# Fitting a nanobody to a sigma factor

The surface this nanobody covers is largely hydrophobic: a short strand at the start of the target chain, helices displaying leucine, methionine and aromatic side chains among a few charged ones, and a connecting loop. The target is a sigma-70 family RNA polymerase sigma factor from Eubacteriales, possibly just one domain of it.

Target sequence: MILIEDDRLAEALLGLSQKDREIFMMHWFLRMTDEQIAKYMDMARRTVNTRRQKAYRLLKELMGGEADD

Starting nanobody: QVQLVESGGGLVQPGGSLRLSCAASGFSFSSYTDSWVRQAPGEGFEWVSSISSDGTTKDGDSAKGRFTTSRDDAKNTLYLQMSNLQPEDTGVYYCATWNFLGGGRIVASWGQGTQVTVSS

All structures and binding outcomes here come from computation, and none has been measured. Numbering runs sequentially along each chain and follows no antibody scheme. Every mutation is in the nanobody, and each mutant is built on and compared with the baseline, the best design so far.

## 1. S35G

What is the binding outcome of S35G?

Prediction: A reduction. In the baseline, S35 of CDR1 rests against target L30. Glycine removes that side chain and loosens the backbone, either of which could explain the loss. The mutant cannot be placed reliably on the target and is dropped.

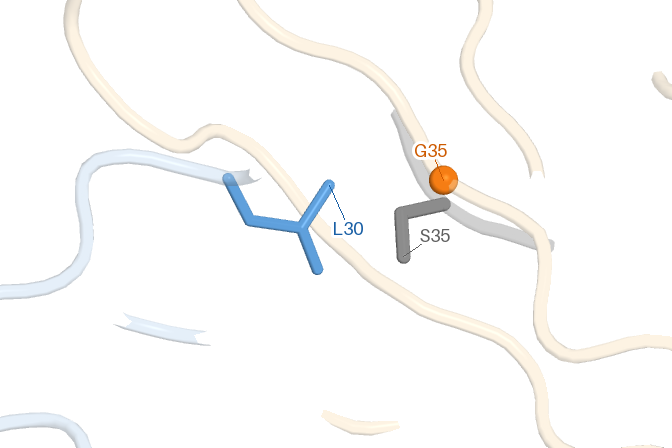
S35G beside target L30, with the old side chain in gray, the new residue in orange and target residues in blue. The close-ups each come from a single predicted structure, whose polar contacts are dashed; some don't hold up in repeat predictions, and the text doesn't count them.

## 2. F100Y and S109D

Would the F100Y/S109D mutant be preferred over the baseline?

Prediction: No, the baseline is expected to bind better. In CDR3, F100 lies against target L13, L14, R21 and M25, while S109 grazes target I2 and F29. Adding a hydroxyl and a charge near mostly nonpolar surfaces may be costly, but there is no dependable model of this complex, and neither mutation is tested alone.

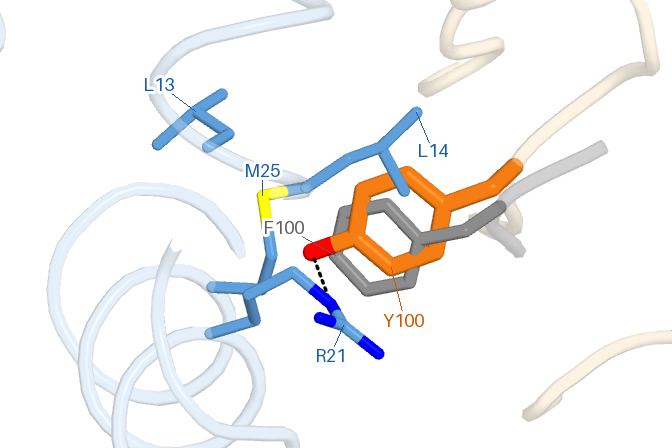
F100Y with target L13, L14, R21 and M25.

## 3. I106L

Is binding preserved, improved or reduced following I106L?

Prediction: Preserved. This CDR3 side chain trades target I4 and L13 for L9 while keeping A10. Elsewhere, nanobody Q3 reaches target M1, nanobody F100 reaches target A10, and nanobody R105 forms a salt bridge with target E5. The gains and losses seem to balance, and the baseline stays.

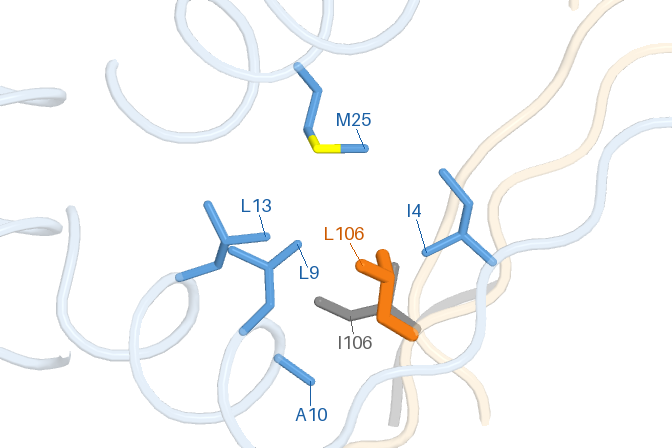
I106L with target I4, L9, A10, L13 and M25.

## 4. S50M, G104L and A108S

What do S50M, G104L and A108S do to affinity?

Prediction: They lower it. S50 in CDR2 touches target Y40. In CDR3, G104 skims target A10, E11 and L14, and A108 sits against target I4 and F29. No clear binding mode emerges, so crowding by the larger residues and a misplaced hydroxyl at 108 both remain possible causes.

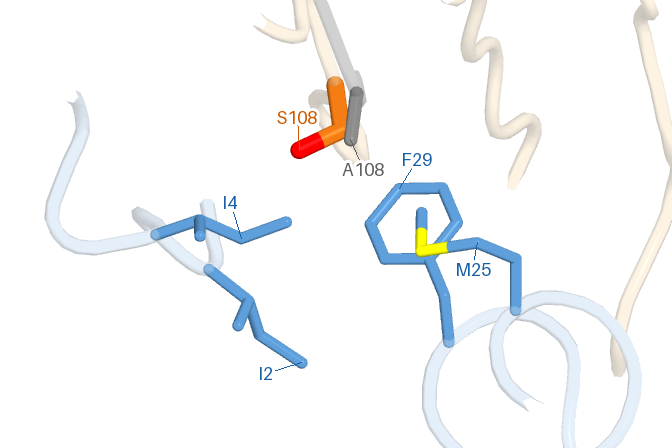
A108S with target I2, I4, M25 and F29.

## 5. S50T, T97I and S109P

How would you characterise the effect of S50T, T97I and S109P?

Prediction: Strongly unfavourable. Baseline S50 meets target Y40, while T97 and S109 in CDR3 only brush target F29, with S109 also near target I2. Proline could distort the backbone beside nanobody W110, which hydrogen bonds to the target strand. Without a reliable structure, that is a guess, and the other mutations may contribute.

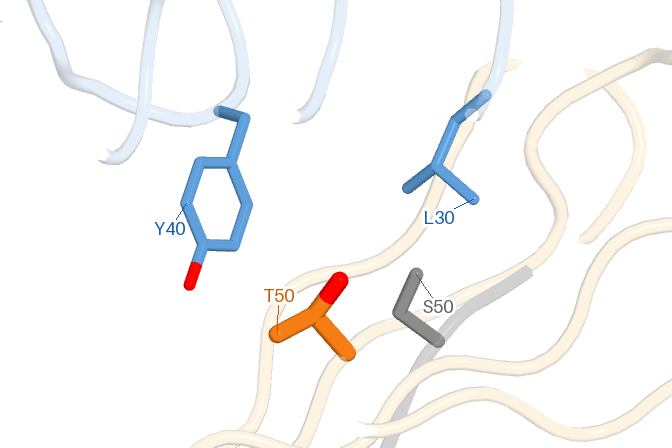
S50T with target L30 and Y40.

## 6. S35G, F100L and I106V

What happens to binding with S35G, F100L and I106V?

Prediction: A large reduction, with no settled placement on the target. All three mutations shrink contacting residues: S35 at target L30, F100 at the patch around target L14, and I106 at target I4, A10 and L13. S35G already hurts alone, and the shares of the other two cannot be separated.

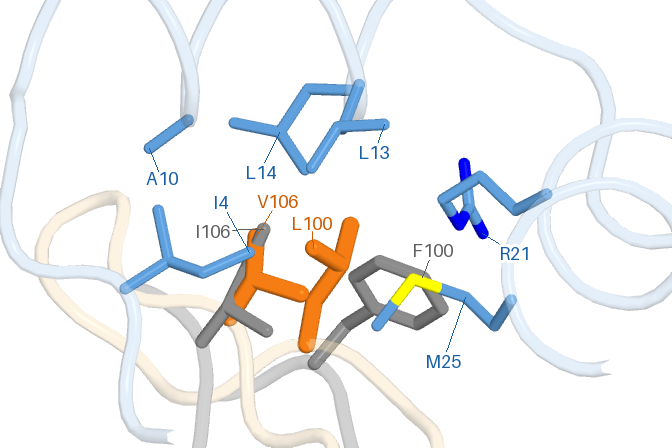
I106V and F100L with target I4, A10, L13, L14, R21 and M25.

## 7. A96W and A108V

Would the A96W/A108V mutant engage the target better than the baseline?

Prediction: No, it binds far worse in the model. Both CDR3 alanines lie against target F29, and A108 also meets target I4. Their methyl groups may fill spaces too tight for larger side chains, although the mutant's geometry is too uncertain to show a clash.

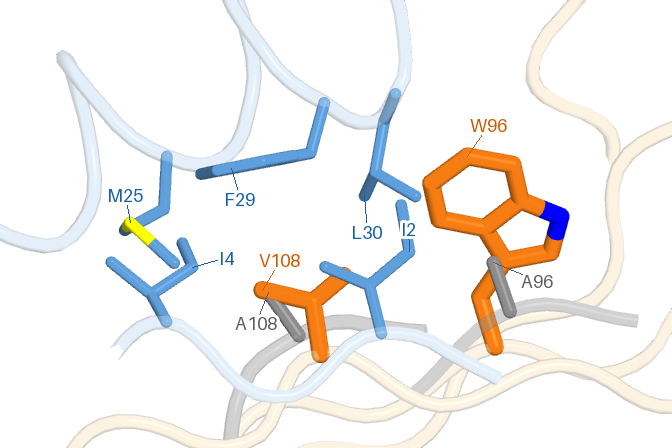
A108V and A96W with target I2, I4, M25, F29 and L30.

## 8. D34L

Does D34L preserve, improve or reduce binding?

Prediction: It preserves it. Neither residue at this CDR1 position makes lasting contact with the target. Nanobody V37 and W47 pick up target L30, while nanobody S50 loses target Y40 and nanobody F100 loses target L14. The exchange appears even, and the baseline is unchanged.

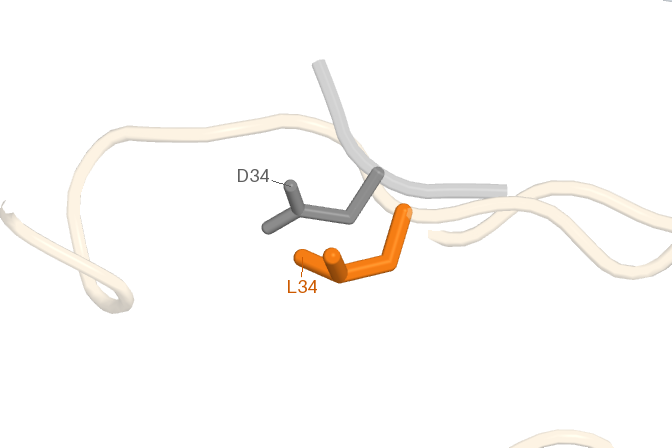
D34L, with no target residue close enough to draw.

## 9. T33I and S35E

What do T33I and S35E do to affinity?

Prediction: They lower it sharply. In CDR1, T33 is at the fringe of target Y40 and S35 contacts target L30. Glutamate would bring a longer, charged side chain to that leucine. This is a plausible penalty, but the complex is poorly defined and T33I may matter too.

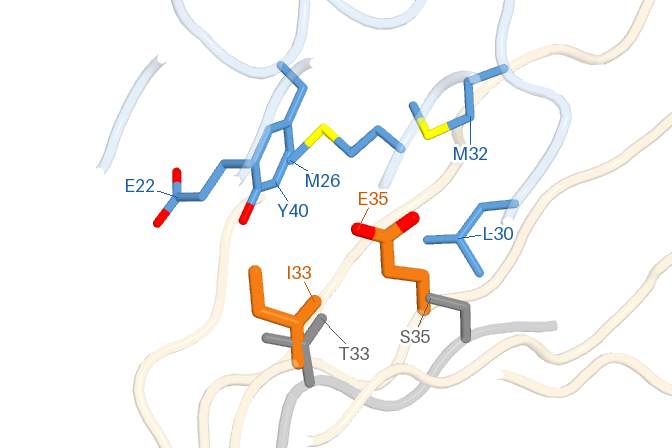
S35E and T33I with target E22, M26, L30, M32 and Y40.

## 10. T33Y, T97R and W98V

What is the effect of T33Y, T97R and W98V on binding?

Prediction: Very unfavourable, with no convincing bound arrangement. The two threonines hardly reach the target, but W98 in CDR3 spreads across target E22, M25, F29 and L30. Valine cannot cover the same area, which makes it a suspect alongside the added bulk at 33 and charge at 97.

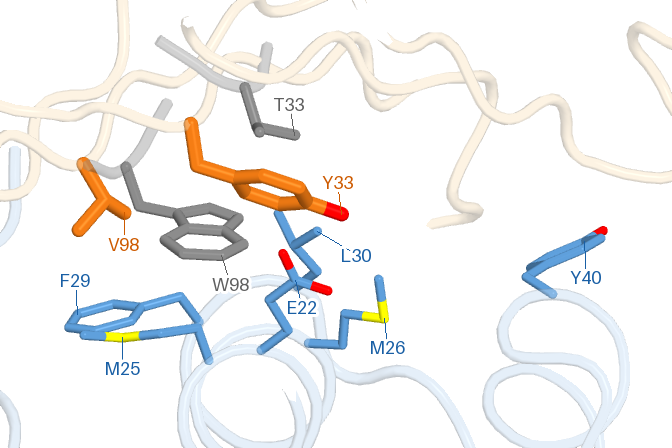
W98V and T33Y with target E22, M25, M26, F29, L30 and Y40.

## 11. S50Q, F100S and S109F

Would a mutant carrying S50Q, F100S and S109F be preferred?

Prediction: No, the baseline is computed to bind better. Serine at 100 gives up a ring that covers target L13, L14, R21 and M25, while the other mutations add bulk near target Y40 and the strand. Lost hydrophobic packing could be responsible, but the new contacts cannot be established.

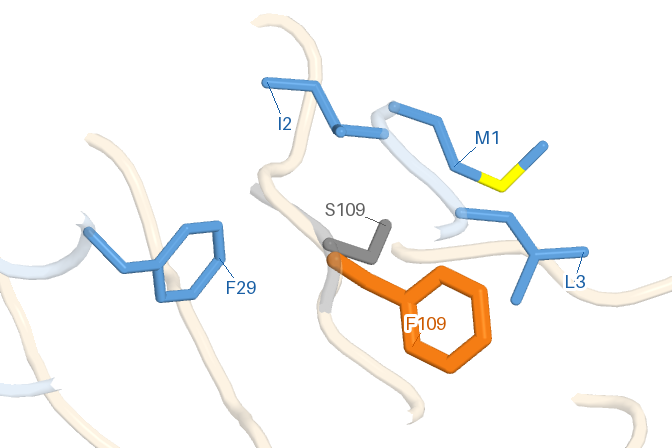
S109F with target M1, I2, L3 and F29.

## 12. I106R

Is binding preserved, improved or reduced after I106R?

Prediction: Greatly reduced. I106 nestles among target I4, A10 and L13, whose side chains offer nothing to offset a charge. The mutant finds no trustworthy fit, probably because arginine is too long and polar for this patch. The starting design remains the baseline.

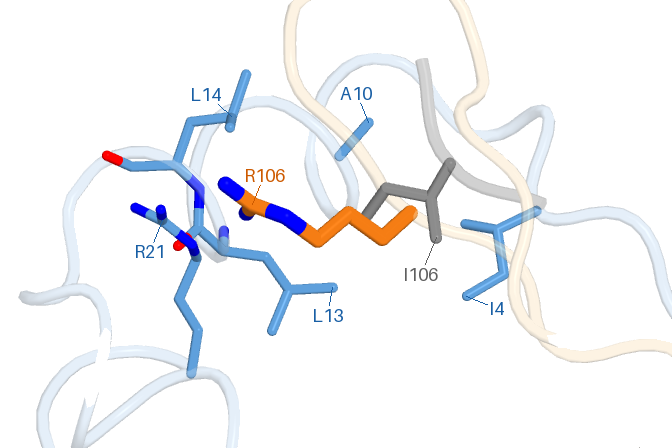
I106R laid onto the earlier design's pose, with target I4, A10, L13, L14 and R21.

## 13. D34L, F100L and S109M

What is the binding outcome of D34L, F100L and S109M?

Prediction: An improvement. Where S109 only skirts target I2 and F29, methionine lies against target M1 and L3 on the strand. L100 keeps target L14 and R21 but gives up L13 and M25, and nanobody W98 gains target R21. L34 has no consistent target partner.

A flexible, nonpolar side chain plausibly suits the strand, but S109M is never tested alone, so the credit belongs to the trio. All three enter the baseline.

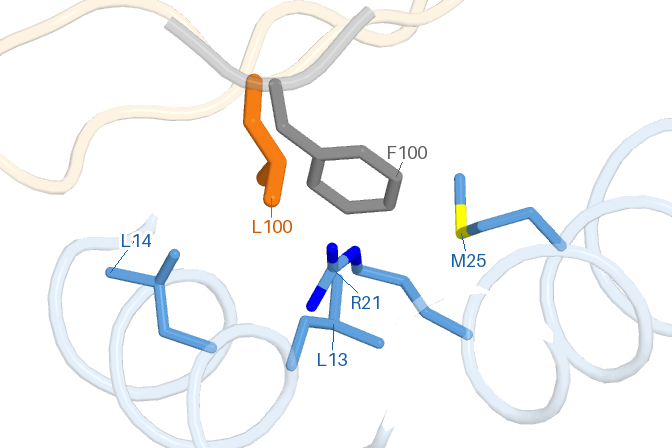
F100L with target L13, L14, R21 and M25.

## 14. N99S

What does N99S do to affinity?

Prediction: It leaves it about the same. Although position 99 lies between two contacting CDR3 residues, neither asparagine nor serine holds a contact with the target, which may explain the tolerance. The baseline keeps N99.

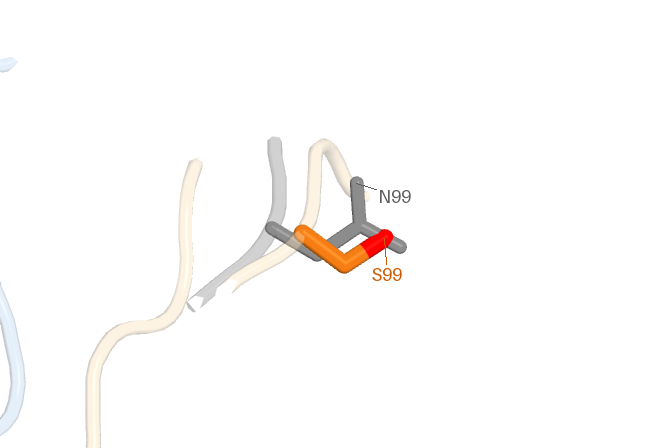
N99S, with no target residue near enough to show.

## 15. S28T and T57I

How would you characterise the effect of S28T and T57I?

Prediction: Favourable, as modelled binding improves. Position 28 in CDR1 gains a methyl group and position 57 in CDR2 becomes nonpolar. Neither steadily touches the target before or after, so the contacts do not explain the gain. Both are carried forward.

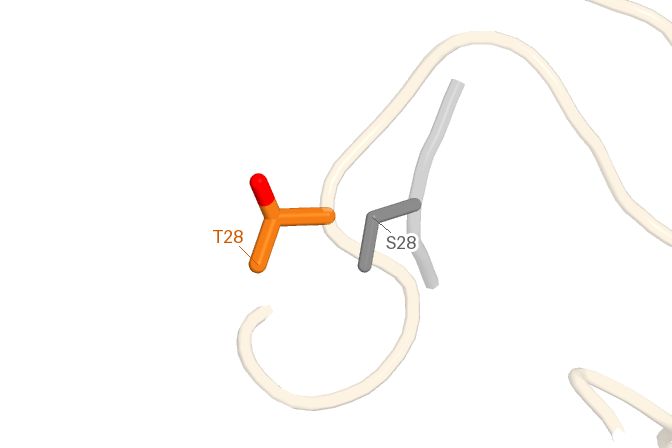
S28T, with no target residue within drawing range.

## 16. I106L

What is the outcome of I106L on the current baseline?

Prediction: An improvement. Here I106 touches target I4 and A10, whereas leucine lies along the helix at target L9, A10 and L13. Nanobody A108 gains a backbone hydrogen bond with target I4, and nanobody L100 reaches target A10. Nanobody W98 swaps target R21 for L30, and nanobody A96 loses target F29.

Leucine branches farther from the backbone, which may let CDR3 settle against both helix and strand. The mutation is kept, and its neutral result in mutant 3 suggests that the benefit depends on the surrounding sequence.

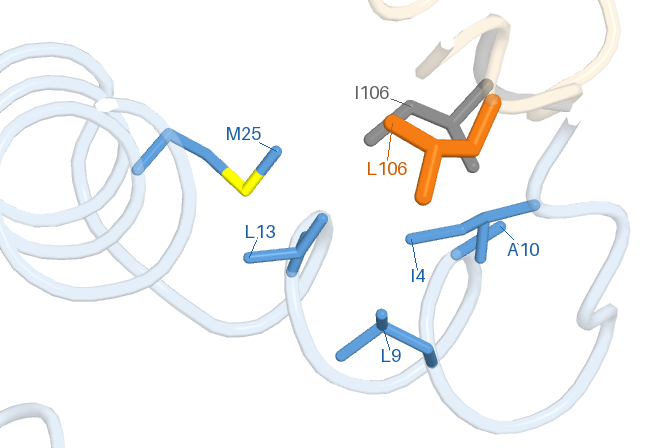
I106L on the updated baseline, with target I4, L9, A10, L13 and M25.

## The resulting design

Mutant 16 is the best overall, carrying S28T, D34L, T57I, F100L, I106L and S109M. It is predicted to bind far better than the starting design, with moderate confidence in the modelled interface.

Final sequence: QVQLVESGGGLVQPGGSLRLSCAASGFTFSSYTLSWVRQAPGEGFEWVSSISSDGTIKDGDSAKGRFTTSRDDAKNTLYLQMSNLQPEDTGVYYCATWNLLGGGRLVAMWGQGTQVTVSS

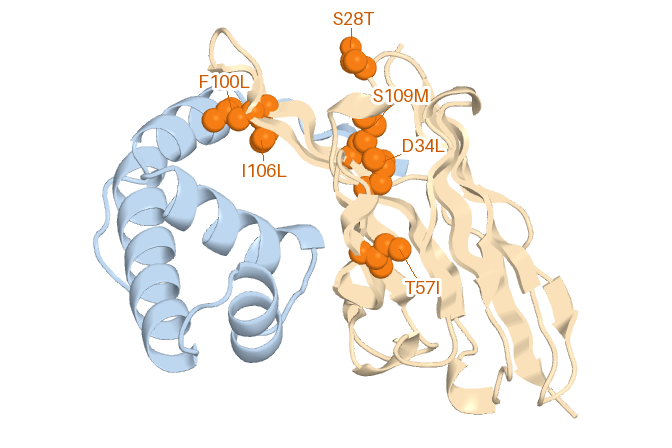
The final complex, with the target in pale blue, the nanobody in pale orange and side chains that differ from the start as orange spheres.

## What this target wants

The predictions favour a hydrophobic CDR3. A broad tryptophan at 98 covers target E22, M25, F29 and L30, leucines at 100 and 106 fit the helical patch around target A10 and L13, and methionine at 109 meets target L3. The backbones of nanobody A108 and W110 hydrogen bond to the target strand at I4 and I2.

Framework aromatics complete the interface, with F45 on target R31, W47 on target M32, Q36 and Y40, and W110 on target F29 and R31. These are never mutated, so their importance is inferred from contacts alone.

The predictions also favour keeping serine at 35 beside target L30. The clearest things to avoid are glycine there and arginine at 106. Enlarging the alanines at 96 and 108, shrinking W98, and placing acidic residues at 35 or 109 or proline at 109 also look risky, though that evidence comes only from combined mutations.